The surface this binder covers is a largely hydrophobic stretch of β-sheet, together with its bordering loops and a helix near the C-terminus. It belongs to a DUF371 domain-containing protein from the TACK group, and the binder is a 70-residue miniprotein with three helices. Every structure here is predicted, and every effect on binding comes from a computed assessment of the interface, not from measurement.

Target sequence: MIVYEEVEAHGHPNIQAKHRTTIEITKDEEVTLRGDCIIGVKANKSVYDLSDSFKNSLKTDYSILVIVLETNNYREIILAQGSCNLVLGDNRRIIIRKSNYIEPATIGIKANKAAHDLDRKLVKELKDPGTILKIKLYVINSLELDKLVEFYT

Starting binder: EEEEEEEKKKEEMRKFKKMFQEFLEKNNLHKYFSDEAVSLIVRYIYYHTTDDDDDEDDEVIKTFEKLVNQ

Mutations are always in the binder, and each variant is made from and compared with the running best, initially the starting design.

The first variant combines p.Phe20Val in helix 1 with p.Phe33Tyr in the following loop. Phe20 rests on target Leu79 and Ile140, and Phe33 on target Ile64, Ile140 and Ser142. Predicted affinity rises, and both mutations enter the running best. Val20 keeps only Leu79, while Tyr33 stays packed and hydrogen-bonds to the target backbone at Tyr62, Ile140 and Ser142. The added hydroxyl plausibly anchors the loop, though the two mutations cannot be credited separately.

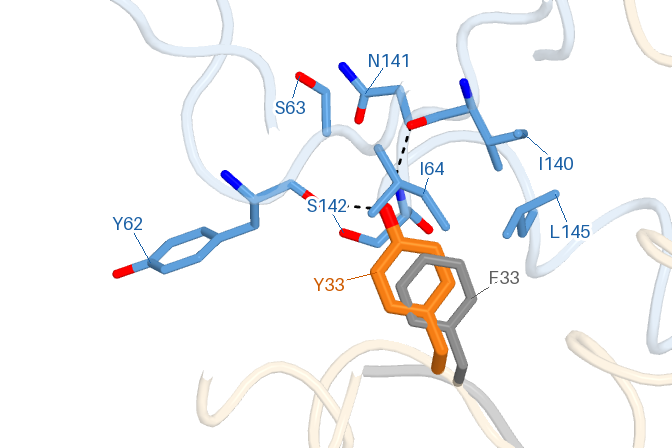
The p.Phe33Tyr site, with the old side chain gray, the new one orange, and target residues including Tyr62, Ile140 and Ser142 blue. Dashes in these pictures mark polar contacts in a single prediction; the text follows the consensus of the predictions, so the two can differ.

In p.Met19Arg with p.Thr63Trp, the original methionine lies on target Ile77 and Leu79, and the threonine grazes target Tyr152. This variant is inferior by the score. Arg19 trades its packing for a hydrogen bond to the Ile77 backbone and sits near target Lys113, while Trp63 finds no lasting partner. Lost hydrophobic contact and repulsion between positive charges are likely contributors.

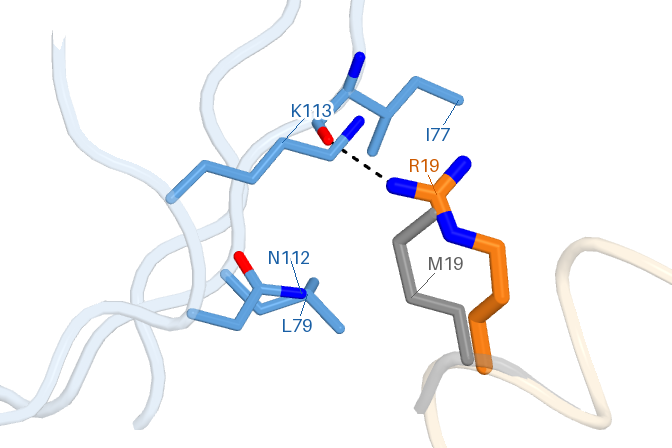
The p.Met19Arg site beside target Ile77, Leu79 and Lys113.

The same methionine changes in p.Met19Phe, paired with p.Phe64Ile, which removes a ring from target Ile2 and Leu148. Predicted affinity is about the same, so the running best stands. Phe19 retains Ile77 and Leu79 and adds target Lys113, whereas Ile64 makes no steady contact. Both changes may be tolerated, or a gain may offset a loss.

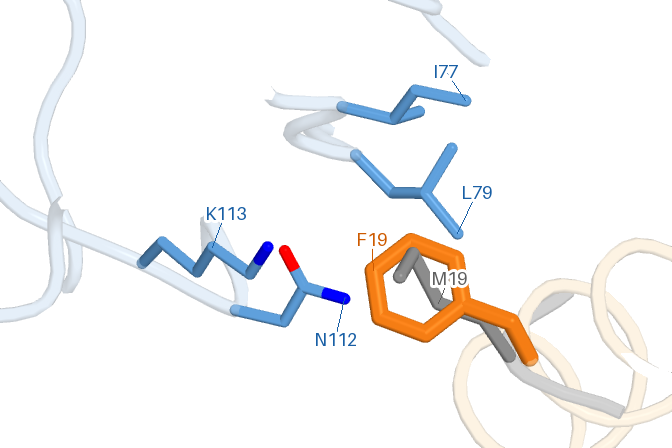
The p.Met19Phe site with target Ile77, Leu79 and Lys113.

Next come p.Phe23Leu and p.Asn69Gln. Phe23 spans target Ile64, Leu79 and Ala80, while Asn69 has no stable partner. Predicted affinity falls sharply. Leu23 reaches only Leu79, Gln69 remains unengaged, and binder Tyr33 loses its hydrogen bond to target Ile140. The smaller side chain at 23 is the likelier cause, since it covers less of the patch than the ring does.

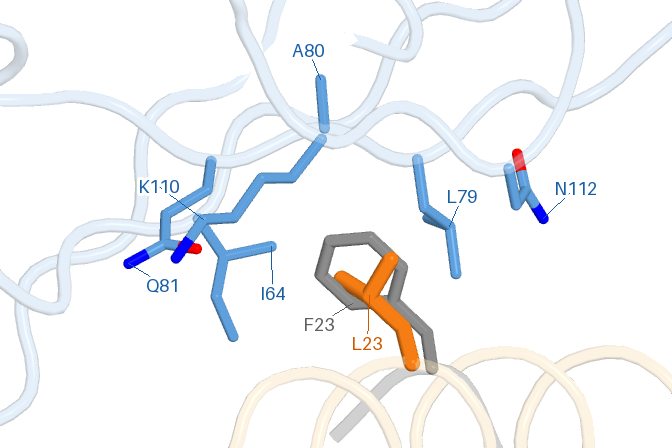
The p.Phe23Leu site over target Ile64, Leu79 and Ala80.

In helix 3, p.Val60Leu and p.Leu67Met alter a valine touching target Tyr152 and a leucine touching target Leu148 and Phe151. The score hardly distinguishes this variant from the running best, and neither mutation is kept. Leu60 still meets Tyr152, and Met67 holds Leu148 without Phe151. Similar hydrophobic side chains appear to serve about equally here.

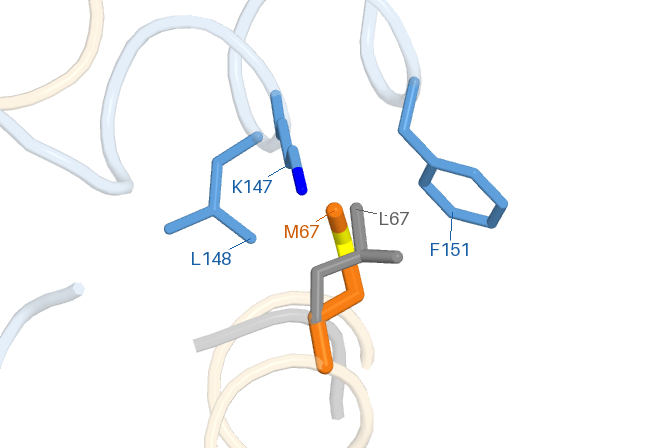
The p.Leu67Met site near target Lys147, Leu148 and Phe151.

Helix 2 receives p.Glu36Arg and p.Tyr44Met, where Glu36 leans on target Val149 and Tyr44 on target Ile2 and Tyr138. Predicted affinity holds level, leaving the running best in place. Arg36 keeps Val149 despite the reversed charge, and Met44 keeps only Ile2. The contact at 36 probably uses the side chain's hydrocarbon portion, which both residues offer.

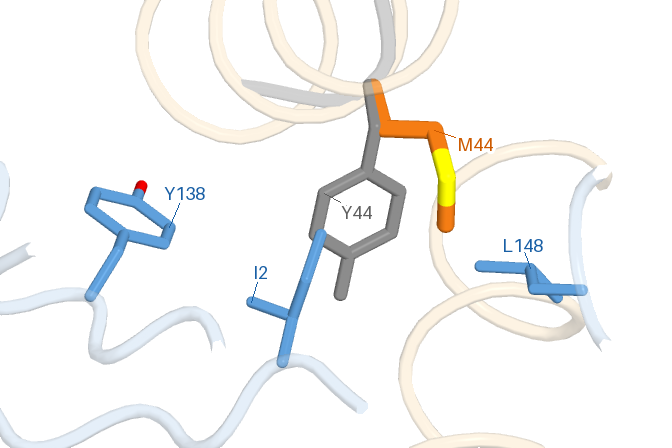
The p.Tyr44Met site with target Ile2, Tyr138 and Leu148.

Another variant carries p.Tyr32Phe and p.Thr49Ser. Tyr32 lies against target Tyr62, while Thr49 hydrogen-bonds to target Glu70 and, through its backbone, to target Lys136. Expected binding is essentially unchanged, and the pair is not adopted. Phe32 preserves its packing. Ser49 gives up Glu70 but retains the Lys136 bond and engages target Val68 and Tyr138, suggesting that the Glu70 bond is replaceable.

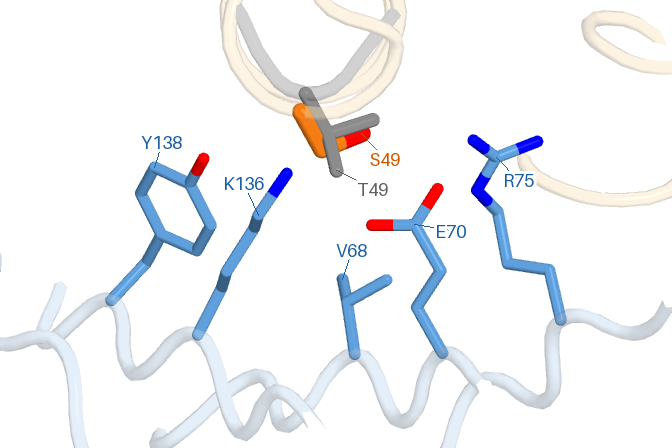
The p.Thr49Ser site among target Val68, Glu70, Lys136 and Tyr138.

Two isoleucines change in p.Ile41Met and p.Ile45Trp. The first contacts target Ile140 and Leu145, the second target Val66 and Tyr138. The result is expected to be a much weaker binder. Met41 keeps its partners, but Trp45 leaves Val66 for target Val68 and Ile77, and binder Thr49 loses both its hydrogen bonds. The indole may be too bulky for helix 2 to sit as before.

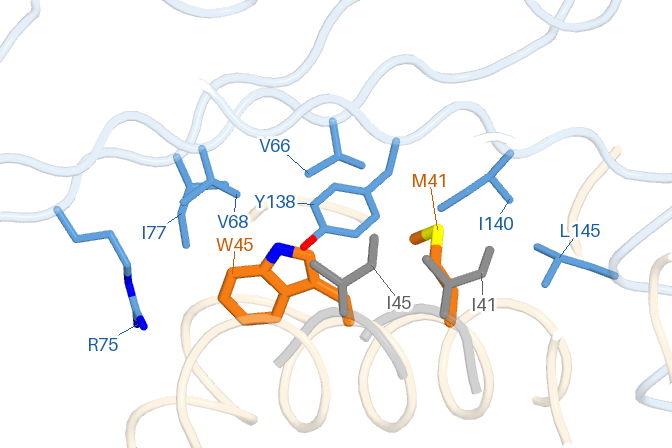
The p.Ile45Trp and p.Ile41Met sites over target Val66, Ile77, Tyr138 and Ile140.

With p.Tyr33Met and p.Val68Ile, the residues replaced are the tyrosine bonded to the target backbone and a valine touching target Met1 and Leu148. Predicted affinity decreases. Met33 touches only target Ser142 and makes none of the tyrosine's hydrogen bonds, while Ile68 adds target Ile2 and Leu145. Losing the loop's anchor is a reasonable explanation, although Ile68 may contribute.

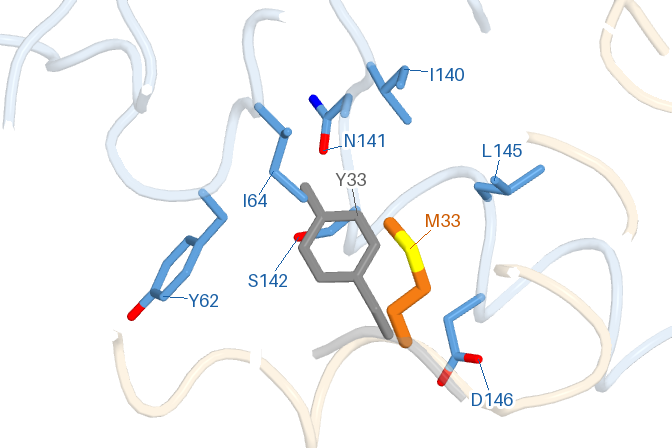
The p.Tyr33Met site beside target Tyr62, Ile64, Ile140 and Ser142.

The p.Val68Ile mutation recurs alongside p.Phe16Leu, whose original ring covers target Val66 and Ile77. By the score, this variant is inferior to the running best. Leu16 merely brushes Ile77, while Ile68 keeps the valine's partners and adds target Ile2. Reduced coverage of the sheet could explain the drop, but both variants containing Ile68 fare worse, so it remains a suspect.

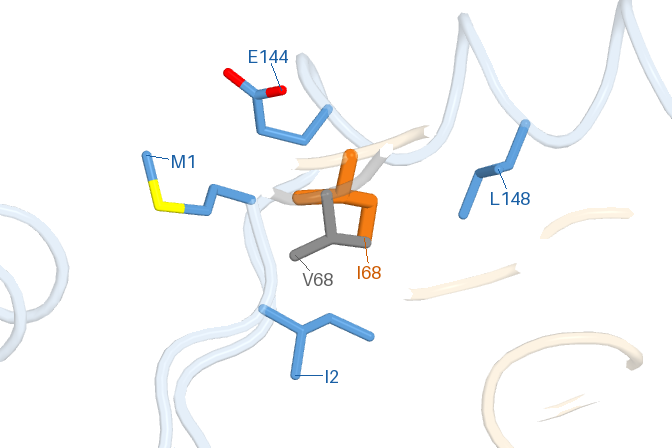
The p.Val68Ile site with target Met1, Ile2 and Leu148.

The pair p.Thr50Ile and p.Val60Phe changes a threonine that skims target Arg75 and the valine on target Tyr152. Predicted affinity increases, and this becomes the running best. Ile50 still only skims Arg75, Phe60 lies against Tyr152, and binder Ile41 gains target Ile2. A ring may offer the tyrosine a broader face than valine or leucine does, but the contacts change little and do not settle which mutation helps.

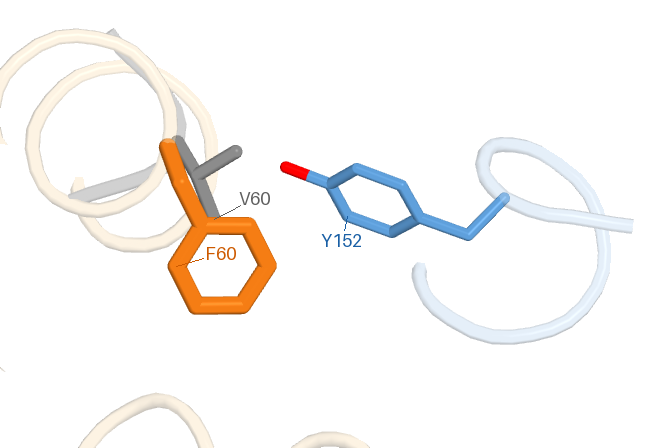
The p.Val60Phe site next to target Tyr152.

On that background, p.Glu36Lys and p.Leu67Phe replace the glutamate on target Val149 and the leucine on target Leu148 and Phe151. A weaker binder is expected. Lys36 keeps Val149 and adds target Thr153, while Phe67 exchanges Phe151 for target Glu144. The bond from binder Thr49 to target Lys136 also disappears. Since Arg36 and Met67 are tolerated in earlier variants, the rigid ring at 67 seems the likelier problem.

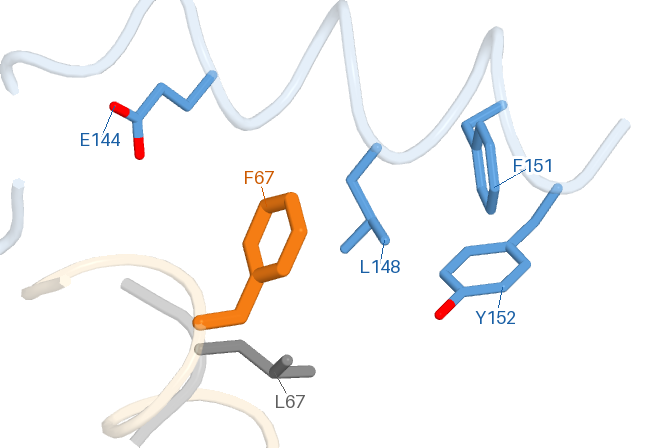
The p.Leu67Phe site near target Glu144, Leu148 and Phe151.

In p.Ser34Phe with p.His48Trp, the serine only just reaches target Val149, whereas the histidine contacts target Tyr4 and Tyr138 and hydrogen-bonds to the latter. Predicted affinity decreases steeply. Phe34 has no steady partner, and Trp48 touches Tyr138 but loses the bond and Tyr4. Binder Phe16, Val20 and Leu24 also shed contacts, which suggests that the added bulk disturbs the fit as far away as helix 1.

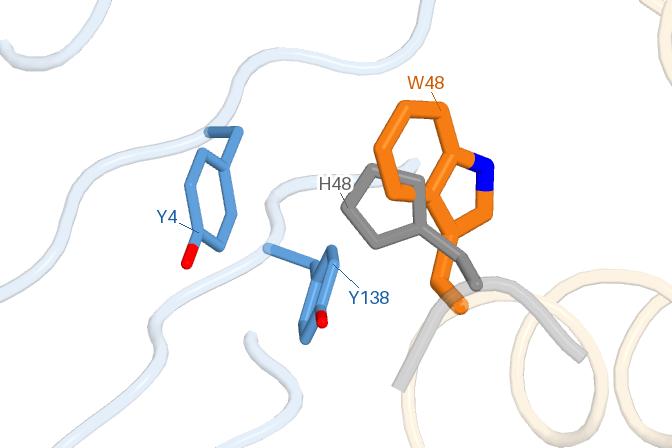
The p.His48Trp site with target Tyr4 and Tyr138.

Near the binder's C-terminus, p.Phe64Arg removes the ring from target Ile2 and Leu148, and p.Gln70Met replaces a residue in marginal contact with target Glu144 and Lys147. Predicted affinity scarcely moves, and the running best stays. Arg64 makes no persistent contact, while Met70 reaches target Val149. Together with the Ile64 variant, this suggests that Phe64 is dispensable, though compensation is possible in both.

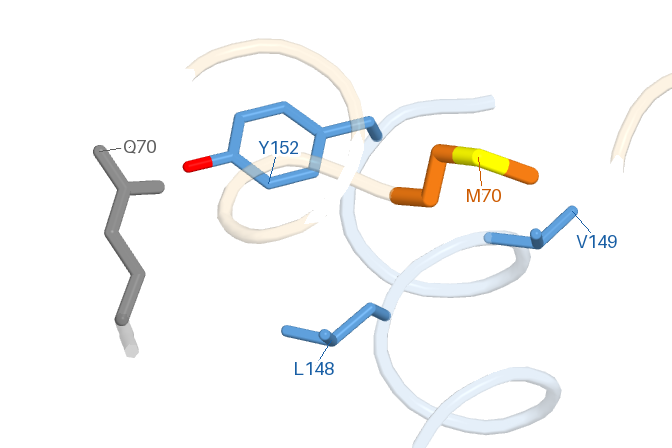
The p.Gln70Met site near target Leu148, Val149 and Tyr152, with the old binder overlaid on the new pose.

The mutations p.Ile45Tyr and p.Ile50Val change the isoleucine on target Val66 and Tyr138 and the one grazing target Arg75. This variant is far inferior by the score. Tyr45 shifts to target Val68 and Ile77, Val50 has no steady contact, and binder Thr49 loses its bond to target Lys136. The resemblance to the Trp45 variant supports the inference that a large aromatic fits poorly here.

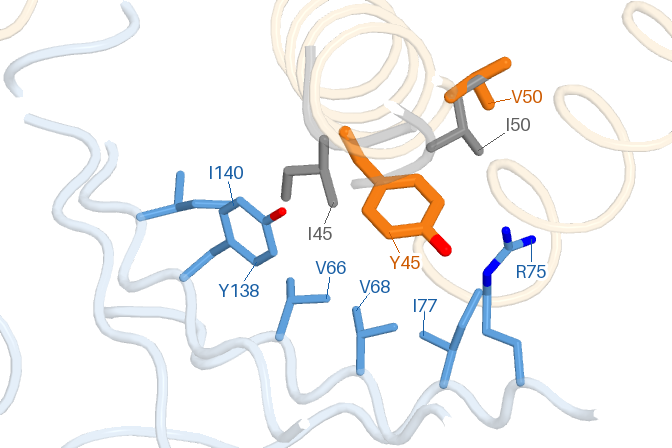
The p.Ile45Tyr and p.Ile50Val sites with target Val66, Val68, Arg75, Ile77 and Tyr138.

In helix 1, p.Val20Leu and p.Phe23Tyr alter two residues on target Leu79, with Phe23 also touching target Ala80 and Gln81. Predicted affinity is comparable, and neither is carried forward. Leu20 keeps Leu79, while Tyr23 packs broadly and hydrogen-bonds to the target backbone at Gln81 and Lys110. The new bonds may only repay the cost of stripping water from the hydroxyl.

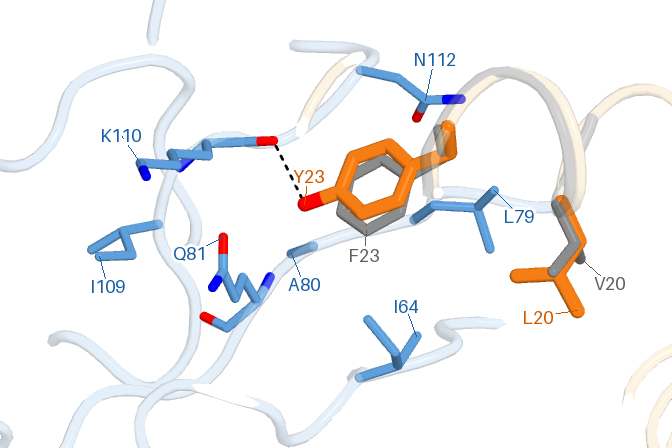
The p.Phe23Tyr and p.Val20Leu sites with target Leu79, Ala80, Gln81 and Lys110.

The best design overall carries p.Phe20Val, p.Phe33Tyr, p.Thr50Ile and p.Val60Phe. It is expected to be a much stronger binder than the start, and its interface is modelled with confidence.

Final binder: EEEEEEEKKKEEMRKFKKMVQEFLEKNNLHKYYSDEAVSLIVRYIYYHTIDDDDDEDDEFIKTFEKLVNQ

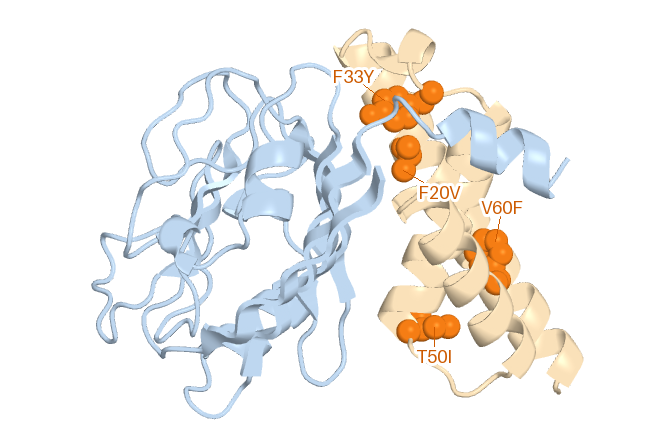
The final complex, with the target pale blue, the binder pale orange, and side chains that differ from the start as orange spheres.

The predictions favor close hydrophobic coverage of this target, secured by a few hydrogen bonds, although paired mutations make each positional preference an inference. Helix 1 does best with phenylalanine at 16, a hydrophobic residue at 19 and an aromatic ring at 23, covering target Val66, Ile77 and Leu79. Binder position 33 favors tyrosine, which both packs and bonds to the target backbone. In helix 2, the favored arrangement is isoleucine at 41 and 45, histidine at 48 against target Tyr4 and Tyr138, and threonine or serine at 49 with its backbone bonded to target Lys136. The target's terminal helix is well served by binder Phe60 and by leucine or methionine at 67, while binder positions 32 and 64 appear more permissive.

The changes to avoid, by these predictions, are large aromatics at binder position 45, leucine in place of the rings at 16 or 23, loss of the tyrosine at 33, and a positive charge at 19 near target Lys113. Extra bulk at binder positions 34, 48, 63, 67 and 68 also calls for caution.